# Substitutions in a nanobody against a phage head-tail adapter protein

A phenylalanine on a helix near the N-terminus was the landmark of this site on the target, a phage head-tail adapter protein from Sphingobium. The starting nanobody (VHH) surrounded it with framework residues and all three CDR loops.

Target sequence: MGMPVADLAAIHAAFADPVVYTGAGLTAAPLTAICSDVPADAFLGAGATARHISFEFRASDLPSAPGKGDIIVHDGVNWSVIDIVRRRDIAAWSLSVEKAL

Starting nanobody: QVQLQESGGGLVQPGGSLRLSCAASGRTVSNDYMSWFRQAPGKEREFVAVAKPRGRPPFYADSVQGRFTVSRDDAKNTVYLQMNSLKPEDTAVYYCAILLFRPSDGEGFYWGQGTQVTVSA

Co-folded model of the target and the binder:
């Protein structure tokens, strides 16, 4: 049971939050991204205690590929990109992050 | 392990109301995006509504905007869908879902079992 592909824009509108993005040719650009905040054990297996946070951006919203060290501001918290996955199946970038200093 | 149990479905006349519930166990859902989807016979599953965490406003599909209200009670680990002014085209199995990112084997959502809603004269 998967999500319908025809509803990608509607799913983004429903689940995405406002963010501010710096990187990929953008400076402090207002975008929207789906934020996932899961315990690391759901991502890294049983016994992990750290949380794993990621942001999913529509590929069409970024003028070029995102890079490690790009900055995402969400709910007043600055996040730095540490891992990048291209999700061609949903026309998106999935960006794993850590808090920026 | 999370489990989602929907309830409150049934048969109702057009113009009627139903309230669906989705009780979660095995996970505290207060930080989760709790959502409702529905699937009519012969159609693909479609988004209905999402109750966002941390007081963010809910979001609705255009087809239900103004008629359906999603809410959550985090103390009861439960999300609700109040459905008013029901129409025959609202007939479907309604599924509760939690947005997960990159589960070890999944599609990004965890799904409940569903509850049937039938709107018929």
């Amino acid at each position: 049971m998967g999500m319908p592909v025809a509803d990608l824009a509607a799913i983004h509108a429903a689940f995405a939050d406002p963010v501010v993005y710096t990187g990929a040719g953008l400076t402090a650009a207002p975008l929207t991204a789906i934020c996932s905040d899961v315990p690391a054990d759901a991502f890294l297996g049983a016994g992990a205690t750290a949380r794993h946070i990621s942001f999913e951006f529509r590929a069409s919203d970024l003028p070029s590929a995102p890079g490690k060290g790009d900055i995402i501001v969400h709910d007043g918290v600055n996040w730095s990109v540490i891992d990048i996955v291209r999700r061609r199946d949903i026309a998106a970038w999935s960006l794993s992050v850590e808090k920026a200093l | 392990q999370v489990q989602l149990q929907e309830s409150g479905g049934g048969l109702v006349q057009p113009g009627g109301s139903l309230r669906l519930s989705c009780a979660a166990s095995g996970r505290t859902v207060s930080n989760d995006y709790m959502s409702w989807f529905r699937q009519a016979p012969g159609k693909e599953r479609e988004f209905v509504a999402v109750a966002k965490p941390r007081g963010r406003p809910p979001f609705y599909a255009d087809s239900v905007q103004g008629r359906f209200t999603v809410s959550r009670d985090d103390a009861k680990n439960t999300v609700y869908l109040q459905m008013n002014s029901l129409k025959p085209e609202d007939t479907a199995v309604y599924y509760c879902a939690i947005l997960l990112f990159r589960p070890s084997d999944g599609e990004g959502f965890y799904w409940g079992q569903g509850t049937q809603v039938t709107v018929s004269a």

Every structure here, and every gain, loss or lack of change, was computed rather than measured. Numbering is sequential along each chain, with no antibody scheme, and residues belong to the binder unless labelled as the target's. Each variant was made from and compared with the parent sequence, meaning the best design up to that point.

## V50I and S104G

V50 in CDR2 lay against target A14 and F15, while S104 in CDR3 had no lasting contact. Predicted binding was weaker after these substitutions, and no reliable pose emerged. Isoleucine may have crowded the helix, or glycine may have loosened the loop. Neither was kept.

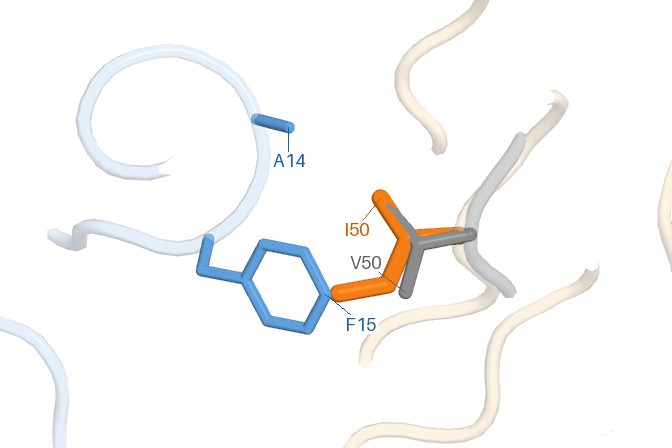
V50I beside target A14 and F15, with the old side chain gray, the new one orange and target residues blue. Only one of the repeated predictions is pictured each time, with dashes for its possible hydrogen bonds; the discussion ignores those that don't recur across predictions.

## S104L

The same uninvolved serine was changed to leucine on its own. This was predicted to be harmless but no improvement, so the parent sequence stayed. Leucine found no steady partner either, which probably explains the lack of effect.

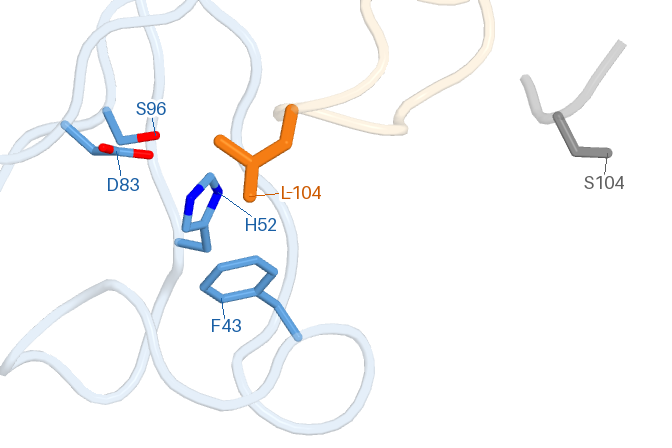
S104L with target F43, H52, D83 and S96, the old binder laid onto the new pose.

## F59I and R102I

F59 in CDR2 rested on target A13 and A14, and R102 in CDR3 on target F43. The double isoleucine variant ranked worse and was dropped. It could not be placed with confidence, although a shorter, branched side chain could plausibly have lost either contact.

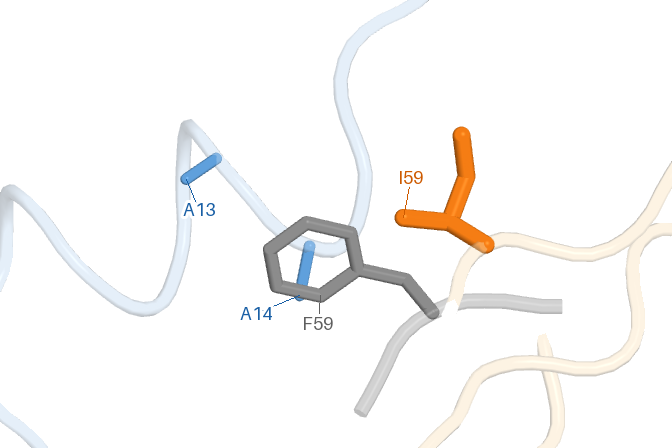
F59I next to target A13 and A14.

## R102I and F109Y

Here R102, the neighbour of target F43, changed together with F109, a CDR3 residue touching target F15. The pair was predicted to be damaging and was discarded. Its pose was uncertain. Suspicion fell on R102I, shared with the previous variant, but the tyrosine hydroxyl might also have suited a nonpolar contact poorly.

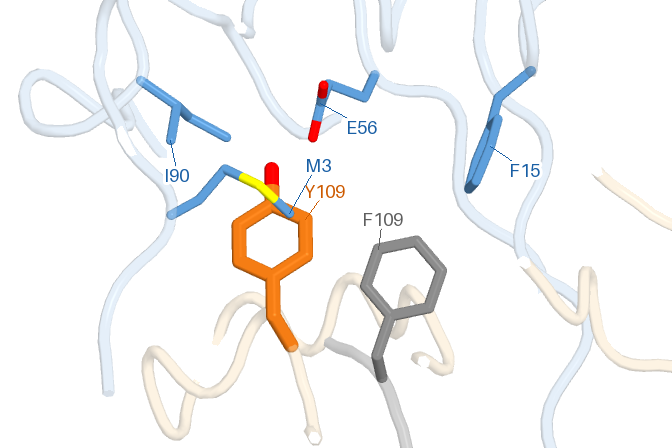
F109Y among target M3, F15, E56 and I90.

## L99F

L99 in CDR3 also touched target F15. With phenylalanine there, predicted binding was stronger, and L99F entered the parent sequence. F99 kept that contact as the pose shifted: Y33 reached target I34 and the backbone of target C35, K52 hydrogen-bonded to the backbone of target F15, and E44 left target P4. The larger ring probably filled the space beside the target's ring more completely.

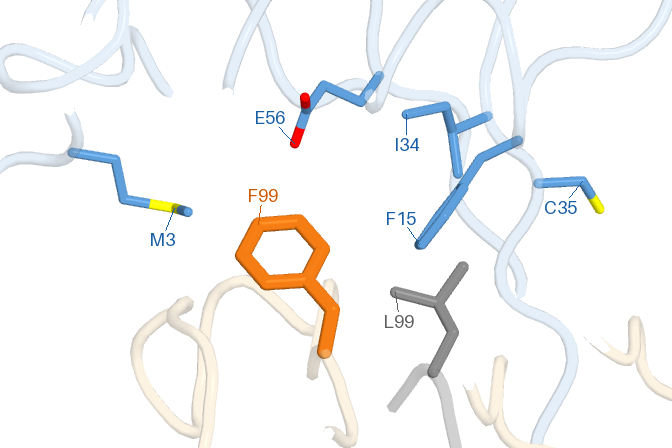
L99F with target M3, F15, I34, C35 and E56.

## S30R and Y33H

In CDR1, S30 had no steady partner, whereas Y33 contacted target F15, I34 and C35, including a backbone hydrogen bond to the last. The variant ranked better, and both substitutions were carried forward. R30 remained unengaged, while H33 touched target F15 and hydrogen-bonded to its backbone. In the shifted pose, framework F37, E46 and F47 gained contacts with target V5, G2 and M3, respectively. The smaller ring may have allowed this seating, though its effect was not isolated.

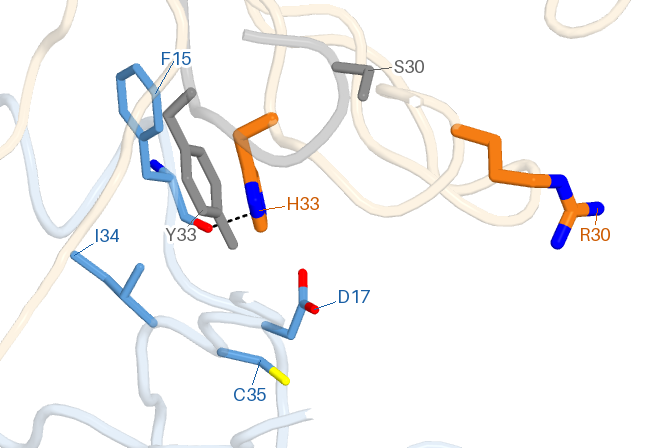
Y33H and S30R, shown with target F15, D17, I34 and C35.

## N31D and F101L

N31 in CDR1 sat against target D37, and F101 in CDR3 against target E56, I90 and S94. Together the substitutions were predicted to be advantageous and were adopted. D31 touched target V38 and formed a salt bridge with target R51, while L101 only grazed the surface. The pose moved again, giving up the newly gained framework contacts. The charge pair is an attractive explanation, but F101L may have contributed.

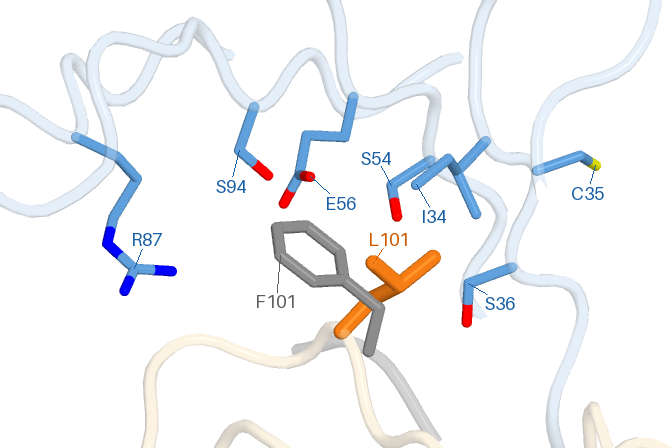
F101L near target I34, S36, E56 and S94.

## R27K and R56H

R27 in CDR1 made no persistent contact, while R56 in CDR2 formed salt bridges with target D17 and D75. Predicted binding was much weaker, so the parent sequence stood. K27 stayed unengaged, and H56 still touched both aspartates, but without salt bridges. Mostly neutral histidine was probably a poor match for this acidic patch, and the shifted pose also put D31 near the like charge of target D37.

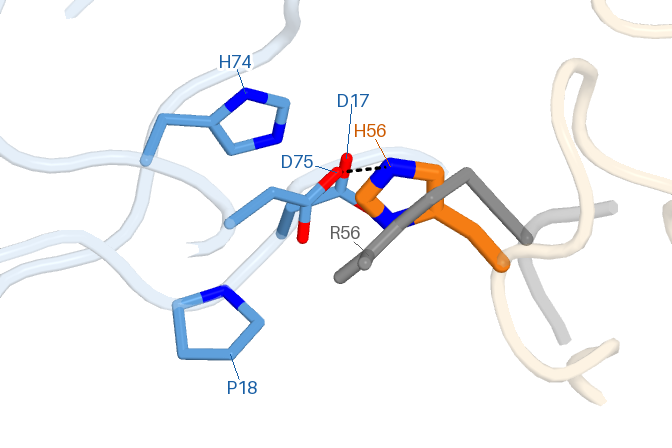
R56H with target D17, P18, H74 and D75.

## D31I and F59Q

D31 had engaged target V38 and R51, and F59 had covered target A13 and A14. This variant ranked far worse and was set aside. No dependable pose was available, but losing both a charge pair and an aromatic cover for the helix could account for the result.

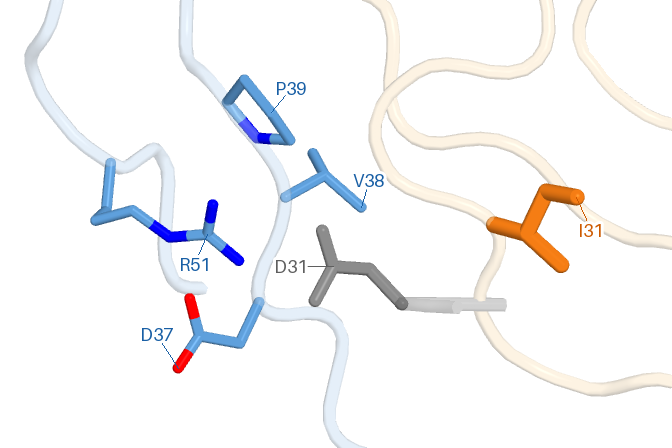
D31I near target D37, V38, P39 and R51, the variant laid onto the earlier design's pose.

## R54H and P103S

R54 in CDR2 held target D37 through a salt bridge and a backbone hydrogen bond, but lay close to positively charged target R51. P103 in CDR3 brushed target R87. The substitutions were predicted to be helpful, and both joined the parent sequence.

H54 still rested on target D37, and S103 lightly touched target L8 and I90. The framework regained its contacts with target G2, M3 and V5 as the pose shifted. Relieving repulsion while preserving contact may have outweighed the lost salt bridge, though removing proline could also have let CDR3 settle differently.

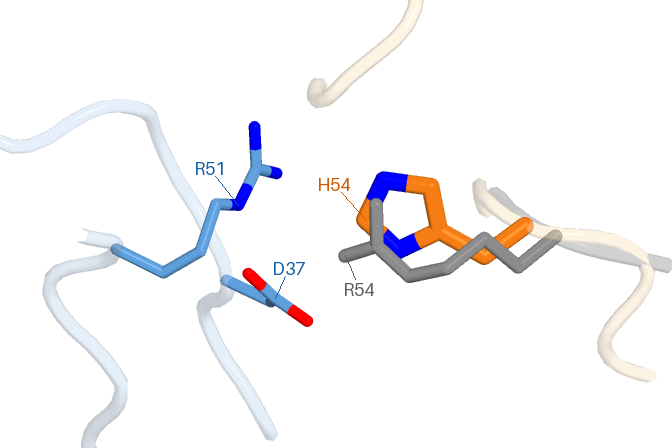
R54H beside target D37 and R51.

## K52Y

K52 in CDR2 hydrogen-bonded to the backbone of target A14 and A16, lay along target F15 and formed a salt bridge with target D17. Tyrosine was predicted to be very harmful and was rejected. The complex had no trustworthy pose. Presumably a bulky, neutral ring could not replace an ammonium group serving several acceptors at once.

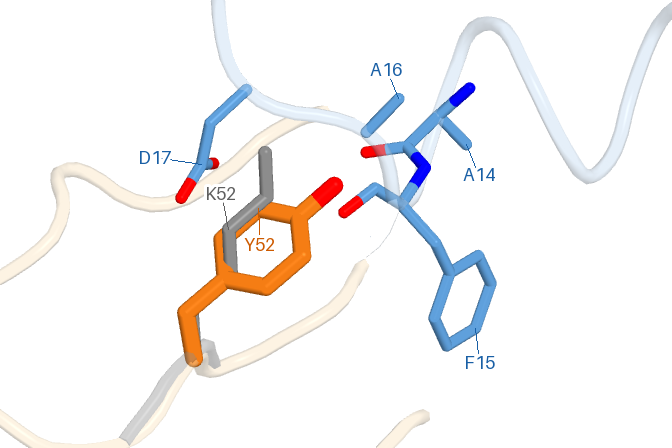
K52Y with target A14, F15, A16 and D17, the variant laid onto the earlier design's pose.

## F99I

F99 now packed against target F15 and I34. Isoleucine made predicted binding much weaker, so phenylalanine stayed. I99 reached only target F15, and the contacts of D31 with target V38 and H54 with target D37 disappeared. Since leucine had also ranked below phenylalanine, this position seemed to need the ring's size or flat shape beyond simple hydrophobicity.

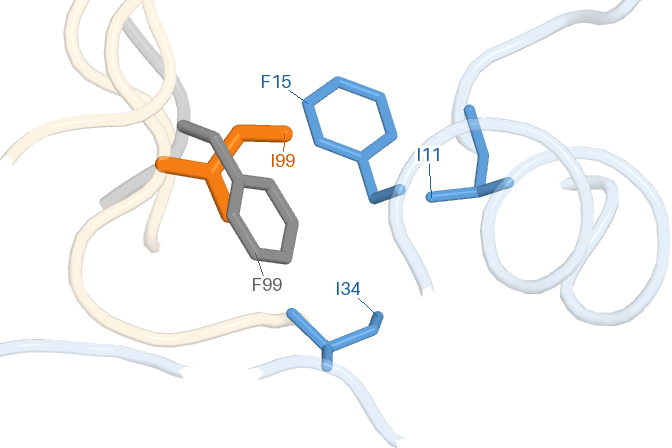
F99I among target I11, F15 and I34.

## V50W and H54N

V50 bordered target F15, and H54 leaned on target D37. The combination ranked far worse and went no further. Its placement was unresolved. Both enlargements of V50 had appeared in poorer variants, suggesting limited room there, although neither was tested alone.

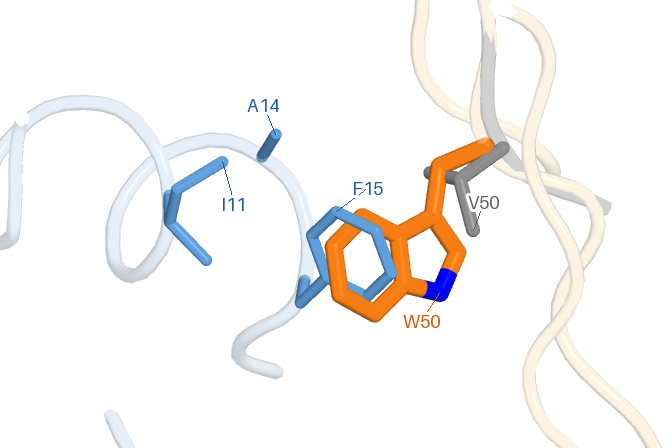
V50W near target I11, A14 and F15, the variant laid onto the earlier design's pose.

## D31N and S103P

These reversions replaced D31, the partner of target V38 and R51, and S103, which skimmed target L8 and I90. They were predicted to be highly damaging and were not retained. N31 returned to target D37, and the P103 backbone hydrogen-bonded to target R87. Meanwhile R102 lost a hydrogen bond to the backbone of target L8 and a salt bridge with target E56. The missing charge pairs in both loops probably mattered.

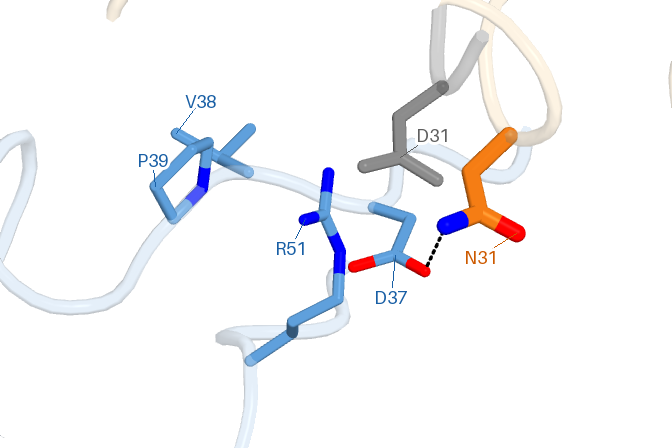
D31N with target D37, V38, P39 and R51.

## K52I

The lysine contacting target A14 through D17 was next exchanged for isoleucine. The variant ranked far worse, leaving K52 in place. No convincing pose was found. Isoleucine offers only hydrocarbon, so this result and K52Y both pointed to lysine's long reach and charged tip.

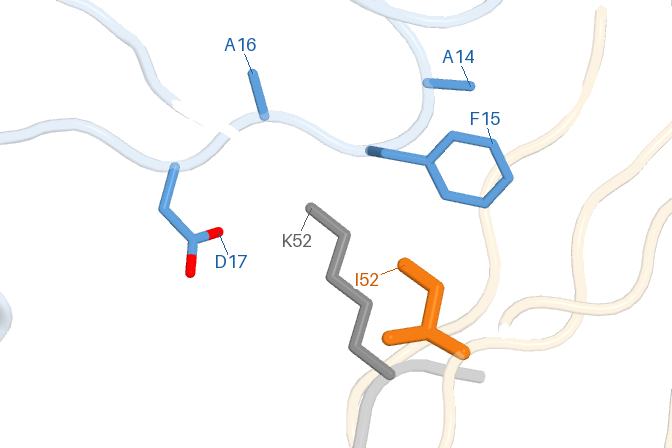
K52I beside target A14, F15, A16 and D17.

## F59R and D105V

F59 rested on target A14, while D105 in CDR3 had no stable contact. Much weaker predicted binding ruled this pair out. R59 hydrogen-bonded to the backbone of target A13 and A16, and V105 remained unengaged. However, the pose shifted, separating F37 from target V5 and I11, and E46 from target G2. The new hydrogen bonds apparently did not repay the lost packing.

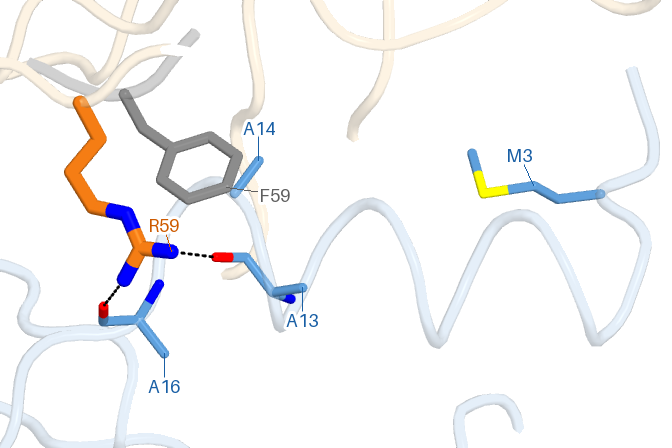
F59R near target M3, A13, A14 and A16.

## H33Y and H54G

H33 touched target F15, and H54 touched target D37. Replacing both was predicted to be very harmful, and the histidines stayed. Y33 kept the ring contact and added a hydrogen bond to target D17, but G54 had no steady partner. D31 also left target V38, and E46 left target G2. Either the bulkier tyrosine or the loss of a side chain at 54 could have been responsible.

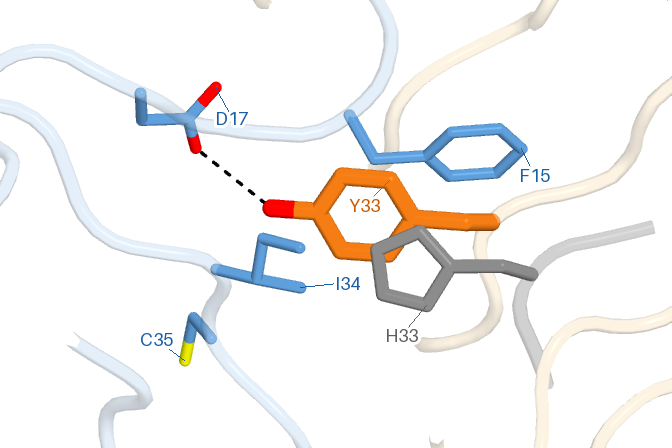
H33Y with target F15, D17, I34 and C35.

## R56S and S103N

R56 paired with target D17 and lay against target H74, while S103 had slight contact with target L8 and I90. This variant ranked far worse and was abandoned. S56 made only a hydrogen bond to target D17, the N103 backbone bonded to target R87, and D31 approached the negative charge of target D37. As with R56H, losing the positive charge was a likely cost, though again not isolated.

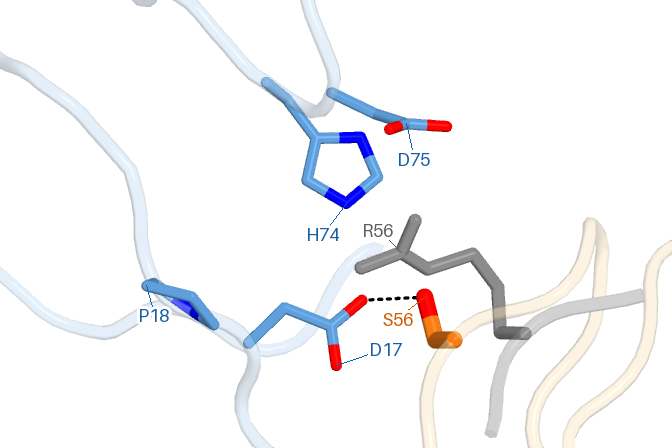
R56S near target D17, P18, H74 and D75.

## H54F and S103Y

Larger rings replaced H54, which sat on target D37, and S103, at the edge of target L8 and I90. Predicted binding was far weaker, and the parent sequence was unchanged. F54 moved to target C35 and Y103 hydrogen-bonded to target D83, while R102 lost its bonds to target L8 and E56. Accommodating the rings may have pulled the loops away from more useful contacts.

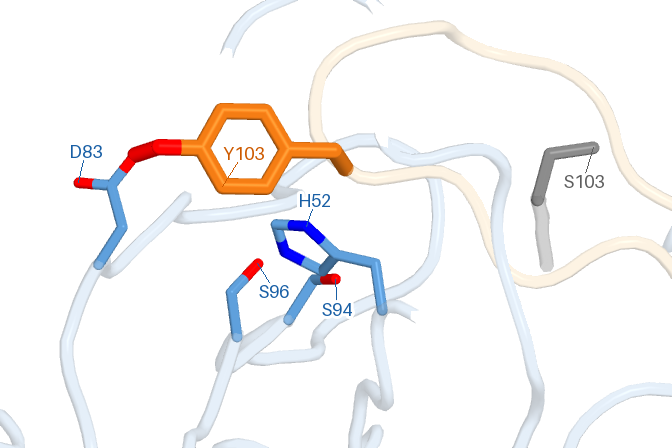
S103Y with target H52, D83, S94 and S96, the old binder laid onto the new pose.

## The final design and what the predictions favor

The best design was the variant that introduced R54H and P103S. It also carried S30R, N31D, Y33H, L99F and F101L, ranked far better than the start, and had a confidently predicted interface.

Final sequence: QVQLQESGGGLVQPGGSLRLSCAASGRTVRDDHMSWFRQAPGKEREFVAVAKPHGRPPFYADSVQGRFTVSRDDAKNTVYLQMNSLKPEDTAVYYCAIFLLRSSDGEGFYWGQGTQVTVSA

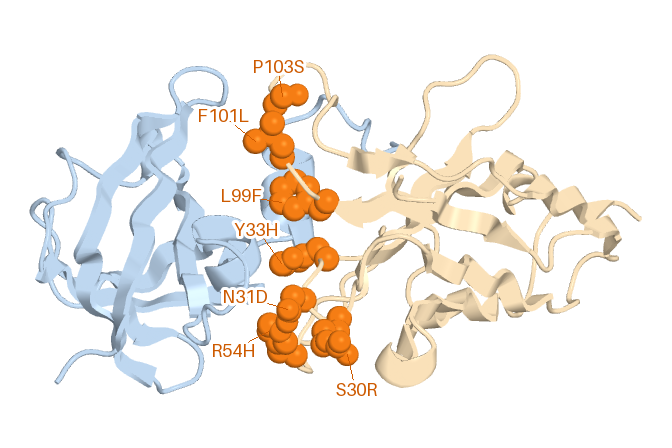
The whole final complex, with the target pale blue, the binder pale orange and side chains that differ from the start as orange spheres.

The predictions favor a snug enclosure for target F15, built from H33, S35, F47, V50, F99 and F109. The aromatic ring at 99 had the clearest support. F59 covered neighbouring target A14, while framework F37, E46, F47 and W111 extended the interface along the target's N-terminal segment.

Around that core, they favor matched charges: K52 above all, plus R56, facing target D17, with D31 facing target R51 and R102 facing target E56. Histidines at 33 and 54 and serine at 103 belonged to the preferred combination, although their evidence, like that for 31, 56 and 102, came only from paired substitutions.

The predictions argue most directly against replacing K52 with a neutral, hydrophobic side chain or putting an aliphatic residue at 99. More tentatively, they discourage enlarging V50, removing the ring at 59, neutralizing the other charge pairs, and trading established packing for new hydrogen bonds.